The target is a bacterial P-II family nitrogen regulator.

Target sequence: MKEIRAYVQPFVLGRLVQSLMEIPGFPGMSVLDCDGFGRVLVDSGQSFDPFISKKRIEIIVEDDMVDQVVGIIVSRAHTGRPGDGRIFLFDVLESISIRTGERHSGG

Starting nanobody, numbered sequentially along its chain: EVQLVESGGGQVETGGSLRLSCQASGSWSSVLGVAWFRQRPGKEREFVATIHREIDFTTYGSSVKGRFTISRDNAKSTVYLQMNSLKPEDTAVYYCYALIEEGTSWGQGTQVTVSS

In silico complex, binder last:
């Protein structure tokens, strides 16, 4: 079981969500608004605001779905320009239902 | 606007190799990525591999990692799946799938049969 955490440009989110929802058994996702600052700055010179808006996407999936989801994120979010974003993969040690207390091992 | 035609399926013995091809017609420049899926008898379609059209980025399903290789030739608008060390459980209909700017496209499928 992995968490897929992606930071993508806001404008790609709609088509990305549509493609993910077509996956049989797709568990859903959480989306957060965030502002990021990093080494890749706006090269247009238009603004003194170094922060760039991103959507942070969190998806928890079984190991056998990770590569399919990552492939869709890269394909939908890629523009080839600075600021496309990044994907991080995290191991999930355990999942616990708040409603029932039921536990599932991540591994 | 993009149509996909698979070829290269057939029958092979366990341990053998096959190379599948997926040729796109229409607007290749609108394709973002191409994937292979397969459907084993009585099972749902499962992910096999994906390749990005522009950058050197590929992903593989866990059951095929190390045995299958996806590649592309953009000049021919074609994606390949090299399948090595084939097993009876690789027997399936293999489908090519394209993610495009305004939708998706599926090929018709090609049968791969691996005999023991």
């Amino acid at each position: 079981m992995k968490e897929i955490r992606a930071y993508v440009q806001p404008f790609v989110l709609g088509r990305l969500v549509q493609s993910l929802m077509e996956i049989p058994g797709f568990p859903g996702m959480s989306v957060l608004d965030c502002d990021g600052f990093g080494r890749v700055l706006v090269d247009s010179g238009q603004s003194f605001d170094p922060f760039i808006s991103k959507k942070r996407i969190e998806i928890i999936v079984e190991d056998d779905m990770v590569d399919q989801v990552v492939g869709i994120i890269v394909s939908r979010a890629h523009t080839g320009r600075p600021g496309d974003g990044r994907i991080f993969l995290f191991d999930v040690l355990e999942s616990i239902s708040i409603r029932t207390g039921e536990r599932h091992s991540g591994g | 606007e993009v149509q996909l035609v698979e070829s290269g399926g057939g029958q092979v013995e366990t341990g053998g190799s096959l190379r599948l091809s997926c040729q796109a017609s229409g607007s290749w420049s609108s394709v973002l990525g191409v994937a292979w899926f397969r459907q084993r008898p009585g099972k749902e379609r499962e992910f096999v591999a994906t390749i990005h059209r522009e950058i050197d980025f590929t992903t593989y399903g866990s059951s095929v990692k190390g045995r299958f290789t996806i590649s592309r030739d953009n000049a021919k608008s074609t994606v390949y799946l090299q399948m090595n060390s084939l097993k009876p459980e690789d027997t399936a209909v293999y489908y090519c799938y394209a993610l495009i700017e305004e939708g998706t496209s599926w090929g018709q499928g090609t049968q791969v049969t691996v005999s023991s």

All structures and outcomes here are computed predictions, untested by experiment.

Problem. What does replacing L with D at position 32, in the binder's CDR1, do?

Solution. It is predicted to boost binding. L32 rested against the target's S75 and R76. D32 still meets S75 and forms a salt bridge with R76, which probably outweighs the hydrogen bond that binder E101 loses to that arginine. This design becomes the current lead.

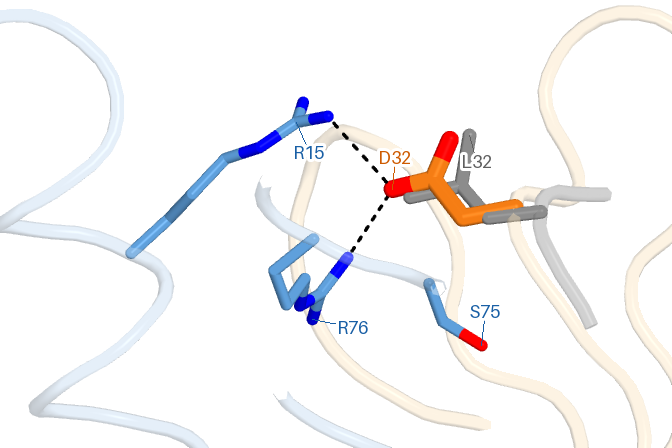
L to D at position 32 near R15, S75 and R76, with the old side chain gray, the new one orange and target residues blue. These views use one predicted model apiece and draw its polar contacts as dashes; the description keeps to bonds found in a majority of the models.

Problem. How does D to Y at position 32 compare?

Solution. The modelled interface deteriorates. Tyrosine lies against the target's R15, S75 and R76 and hydrogen-bonds to R15, but gives up the salt bridge. Charge seems to matter more here than contact area, and D32 stays.

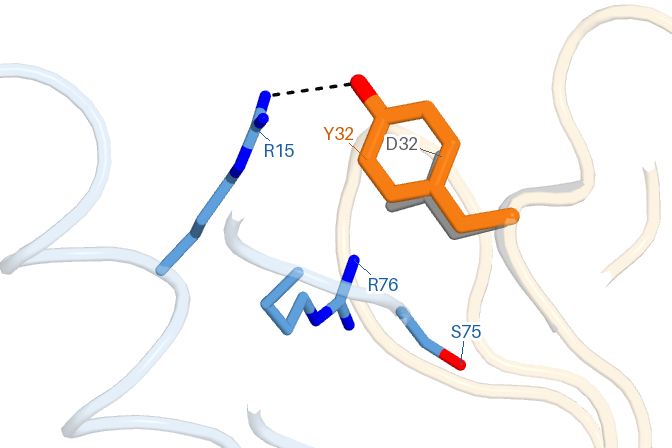
D to Y at position 32, with target R15, S75 and R76.

Problem. What follows from F to L at position 57 in CDR2, together with L to K at position 99 in CDR3?

Solution. The pair is predicted to destabilize the complex severely and is dropped. F57 covered the target's V70 and V74, while L99 touched its I72 and R76. The variant cannot be placed reliably, so its contacts are unknown. Shrinking a hydrophobic contact or putting a positive charge near R76 could each be costly.

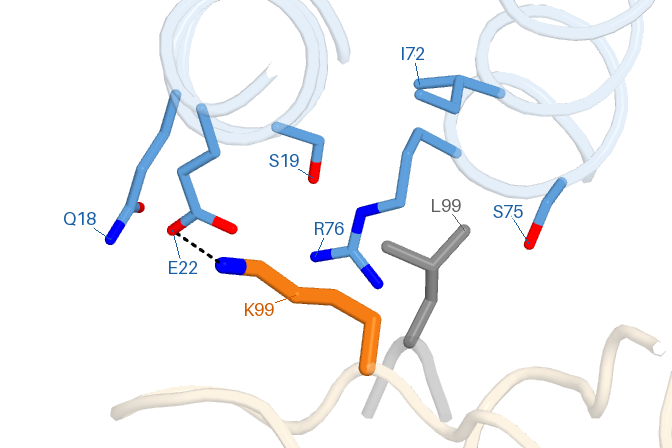
L to K at position 99, with target residues including I72 and R76.

Problem. What happens with D to P at position 32?

Solution. This replacement is predicted to diminish binding. Proline keeps contact with the target's S75 but cannot pair with R76, and binder F57 loses touch with target V70. The result again suggests that the negative charge matters, and D32 remains.

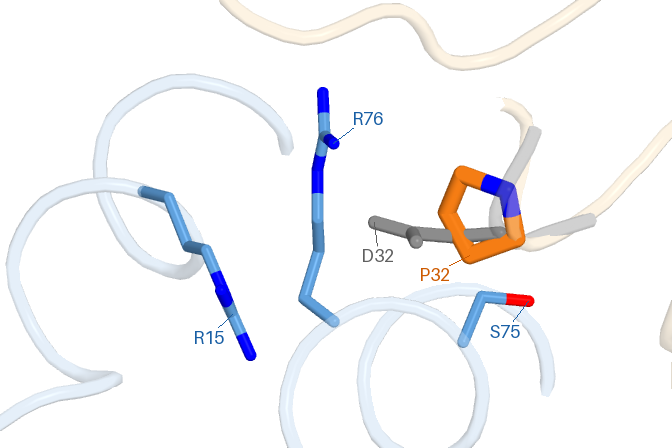
D to P at position 32, with target R15, S75 and R76.

Problem. In CDR3, what comes of Y to D at position 97 with G to P at position 103?

Solution. The modelled interface deteriorates sharply, and neither is kept. Y97 only grazed the target's E22, whereas D97 puts a like charge beside it. P103 touches E22 but loses glycine's backbone hydrogen bond to target R76. Repulsion and the lost bond may both contribute.

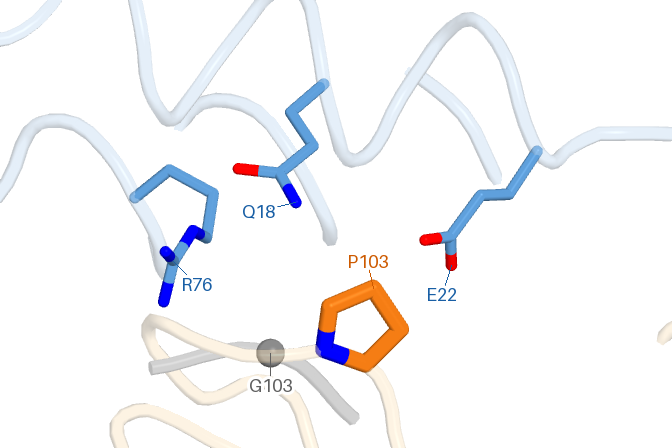
G to P at position 103, with target Q18, E22 and R76.

Problem. What is the effect of H to V at position 52 in CDR2?

Solution. Valine is predicted to stabilize the complex and joins the current lead. H52 met the target's V74 and H78. V52 sits against V74 and S75, while binder E54 takes up contact with H78. A compact nonpolar side chain appears to fit this spot better.

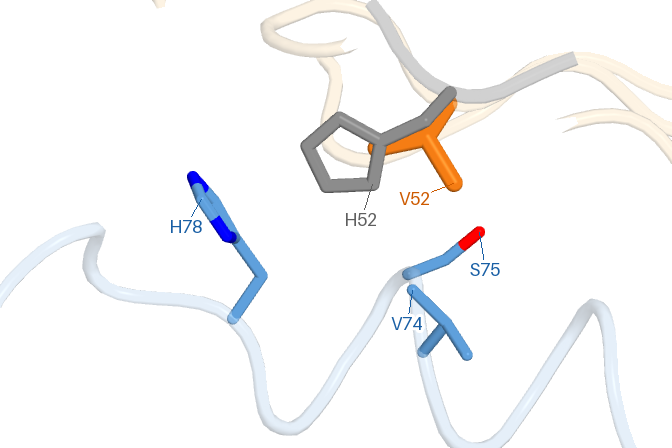
H to V at position 52, with target V74, S75 and H78.

Problem. How does L to M at position 99 fare?

Solution. Predicted binding is essentially unchanged. Flexible methionine keeps leucine's contacts with the target's I72 and R76 and also reaches S19 and S75. The wider reach brings no clear gain, so L99 stays.

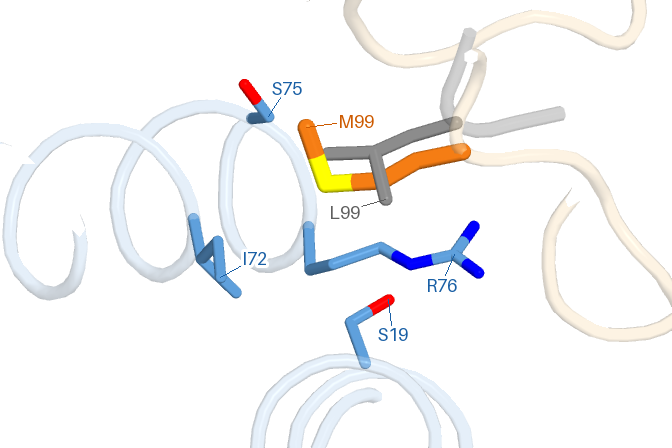
L to M at position 99, with target S19, I72, S75 and R76.

Problem. What results from G to S at position 33 in CDR1, plus V to H at position 52?

Solution. The modelled interface holds about level, and the current lead stands. S33 hydrogen-bonds to the target's S75, which glycine scarcely reached. H52 trades S75 for H78, and binder T50, E54 and F57 each lose contact with a target residue. Since histidine did less well than valine earlier, serine may be compensating, though it is not tested alone.

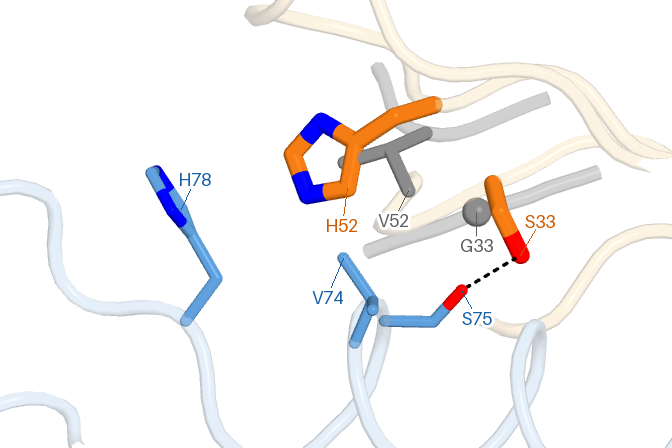
V to H at position 52 and G to S at position 33, with target V74, S75 and H78.

Problem. What about V to N at position 52 with L to F at position 99?

Solution. Together they are predicted to diminish binding and are discarded. Polar N52 only brushes the target's V74 and S75, where valine sat closely. F99 adds contact with target S19 and S75, but binder G103 loses its hydrogen bond to R76. Either replacement could be responsible.

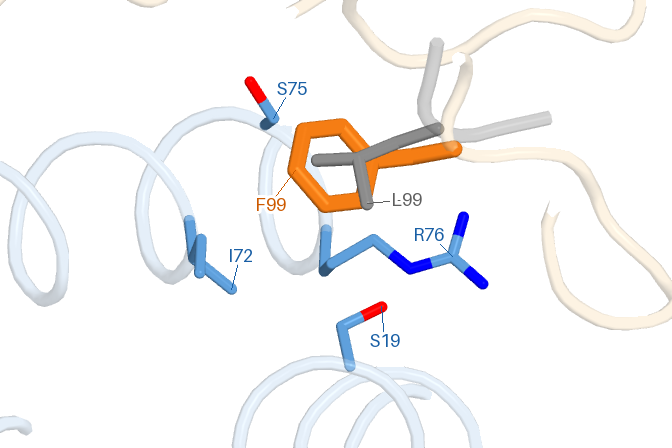
L to F at position 99, with target S19, I72, S75 and R76.

Problem. What does Y to W at position 97 do alongside L to M at position 99?

Solution. The modelled interface improves, and both enter the current lead. Y97 by now hydrogen-bonds to the target's E22. W97 keeps that bond and extends its larger ring to I72, while M99 again adds S19 and S75. Methionine alone made little difference, so tryptophan probably supplies the gain, perhaps with help from its neighbour.

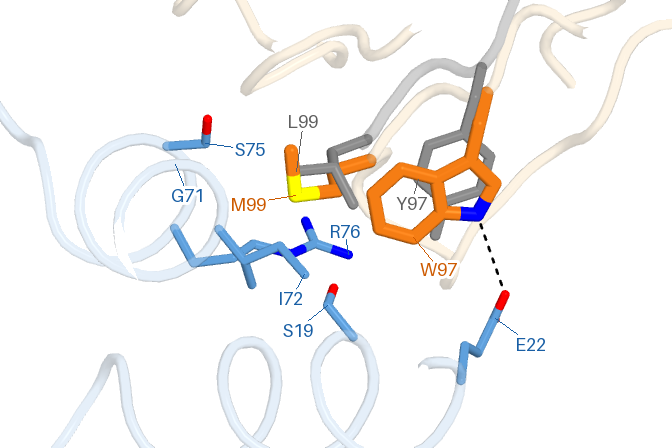
Y to W at position 97 and L to M at position 99, with target residues including E22, I72 and R76.

Problem. How does the design respond to G to Y at position 33?

Solution. Tyrosine is predicted to destabilize the complex greatly, so glycine stays. G33 lay just within reach of the target's S75, and no dependable binding arrangement emerges for Y33. There may be too little room for a ring, although serine was accommodated.

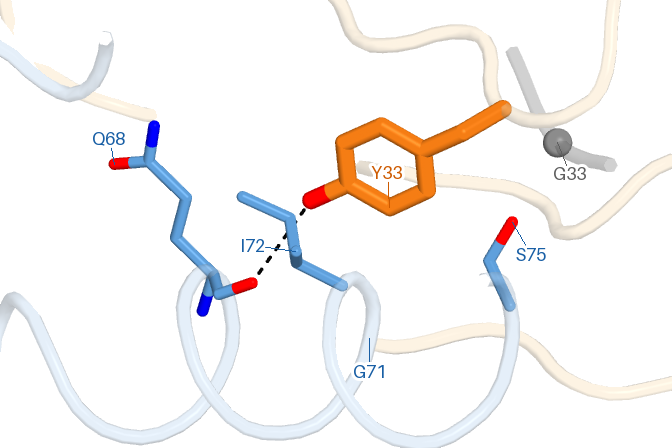
G to Y at position 33, with target Q68, G71, I72 and S75.

Problem. What follows from M to Q at position 99?

Solution. Predicted binding hardly moves. Glutamine retains methionine's contacts with the target's S19, I72 and R76, and hydrogen-bonds to S19, S75 and R76. Those bonds may only repay the cost of taking a polar group out of water. M99 is retained.

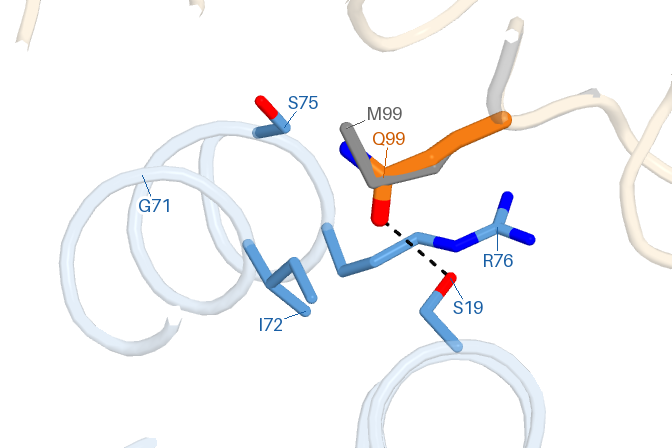
M to Q at position 99, with target residues including S19, S75 and R76.

Problem. What is the effect of V to Y at position 52?

Solution. The modelled interface deteriorates badly, and V52 stays. Tyrosine keeps the target's S75 but exchanges V74 for H78. Binder D32 loses close contact with S75 and R76, along with a salt bridge it makes to R15 in the current lead. The bulky ring seems to disturb this neighbouring site.

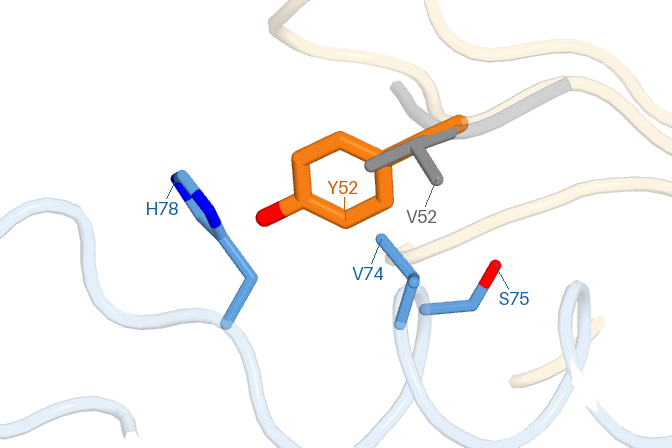
V to Y at position 52, with target V74, S75 and H78.

Problem. What comes of E to D at position 54 in CDR2?

Solution. No real change in binding is predicted, and E54 remains. Glutamate leans on the target's H78, while the shorter aspartate hardly reaches it. That contact apparently contributes little.

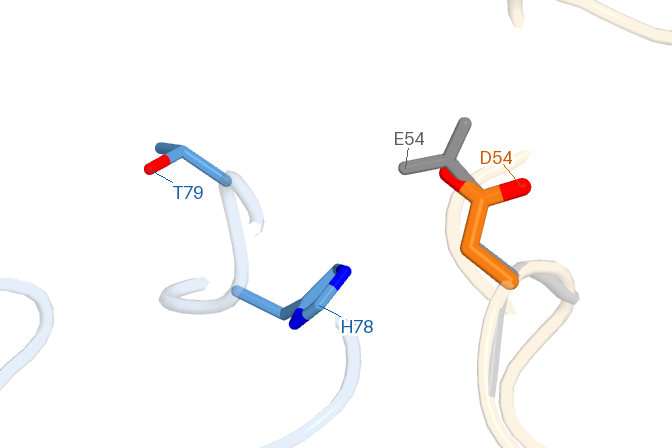
E to D at position 54, with target H78 and T79.

Problem. How does D to Y at position 32 fare when combined with G to P at position 103?

Solution. The combination is predicted to destabilize the complex and is set aside. Y32 hydrogen-bonds to the target's R15 but forfeits the salt bridges with R15 and R76. P103 loses the backbone bond to R76 and only skims Q18 and E22. Tyrosine was already unfavorable alone, so proline's share is uncertain.

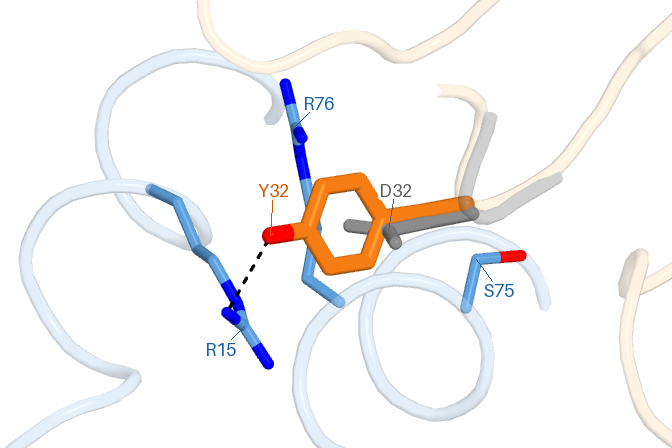
D to Y at position 32, with target R15, S75 and R76.

Problem. What happens with T to N at position 104 in CDR3?

Solution. The modelled interface is about as good as before. Asparagine keeps threonine's hydrogen bond to the target's E22 and adds bonds to S19 and R76. The contacts do not explain why this brings no gain, and T104 stays.

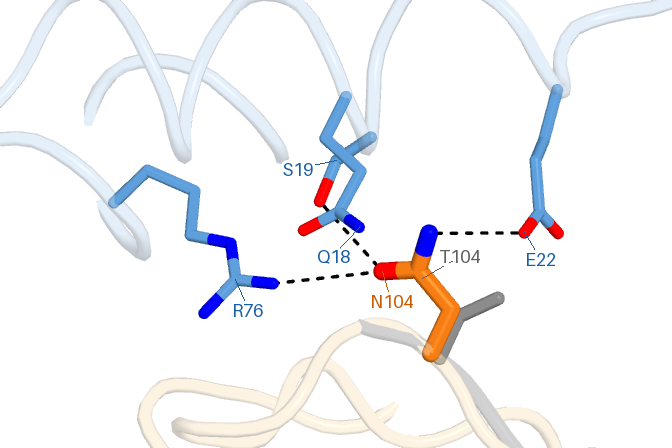
T to N at position 104, with target Q18, S19, E22 and R76.

Problem. In CDR3, what results from M to F at position 99 with I to L at position 100?

Solution. This pair is predicted to diminish binding, leaving the current lead in place. L100 preserves isoleucine's backbone hydrogen bond to the target's R76. F99 loses target S19, binder W97 loses its bond to E22, and binder D32 sits less closely against S75 and R76. The rigid ring may shift its neighbours, but its effect is not isolated.

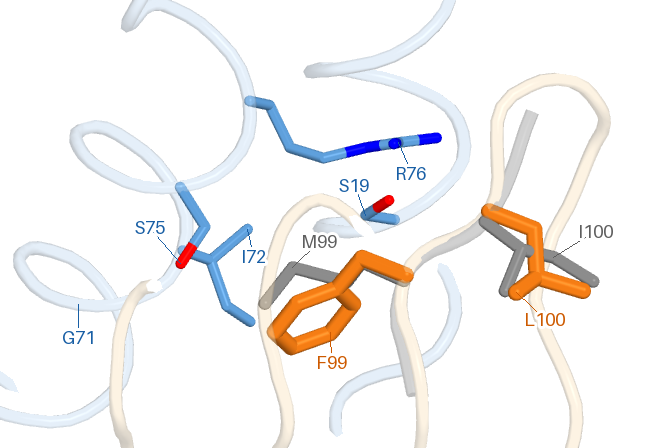
M to F at position 99 and I to L at position 100, with target residues including S19, S75 and R76.

The best design overall carries L to D at position 32, H to V at position 52, Y to W at position 97 and L to M at position 99. It is predicted to bind far better than the starting nanobody, and its interface is modelled with confidence.

Final sequence: EVQLVESGGGQVETGGSLRLSCQASGSWSSVDGVAWFRQRPGKEREFVATIVREIDFTTYGSSVKGRFTISRDNAKSTVYLQMNSLKPEDTAVYYCWAMIEEGTSWGQGTQVTVSS

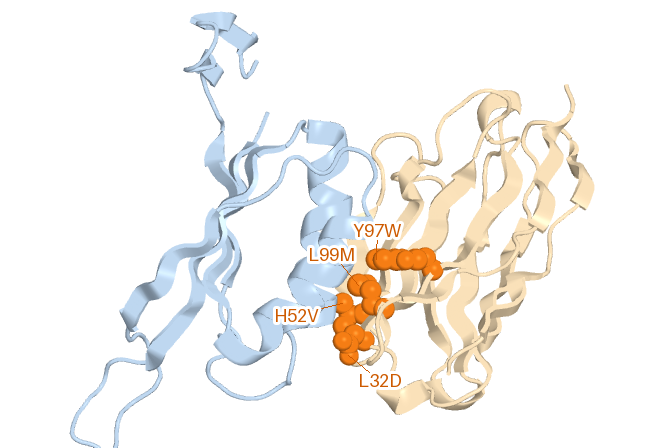
The final complex, with the target pale blue, the binder pale orange and side chains that differ from the start as orange spheres.

For this target, the predictions favor a negative charge at binder position 32, facing R15 and R76, and a compact nonpolar residue at 52 against V74 and S75. They favor tryptophan at 97, which can hydrogen-bond to the target's E22 while covering I72, and a small residue at 33. Position 99 accepts leucine, methionine or glutamine, and the conservative replacements at 54 and 104 make little difference.

The best model also retains binder F57 against target V70 and V74, and backbone hydrogen bonds from binder I100 and G103 to R76. Its framework residues F37, F47 and K65, with T59 of CDR2, engage the target's D67 and Q68, though none of these binder residues is varied.

The predictions argue against removing the charge at 32 or placing tyrosine at 33 or 52. Asparagine at 52, leucine at 57, aspartate at 97, lysine or phenylalanine at 99, leucine at 100 and proline at 103 appear only in unfavorable pairs, so the case against each is less certain. Extra contacts or hydrogen bonds do not by themselves ensure stronger predicted binding.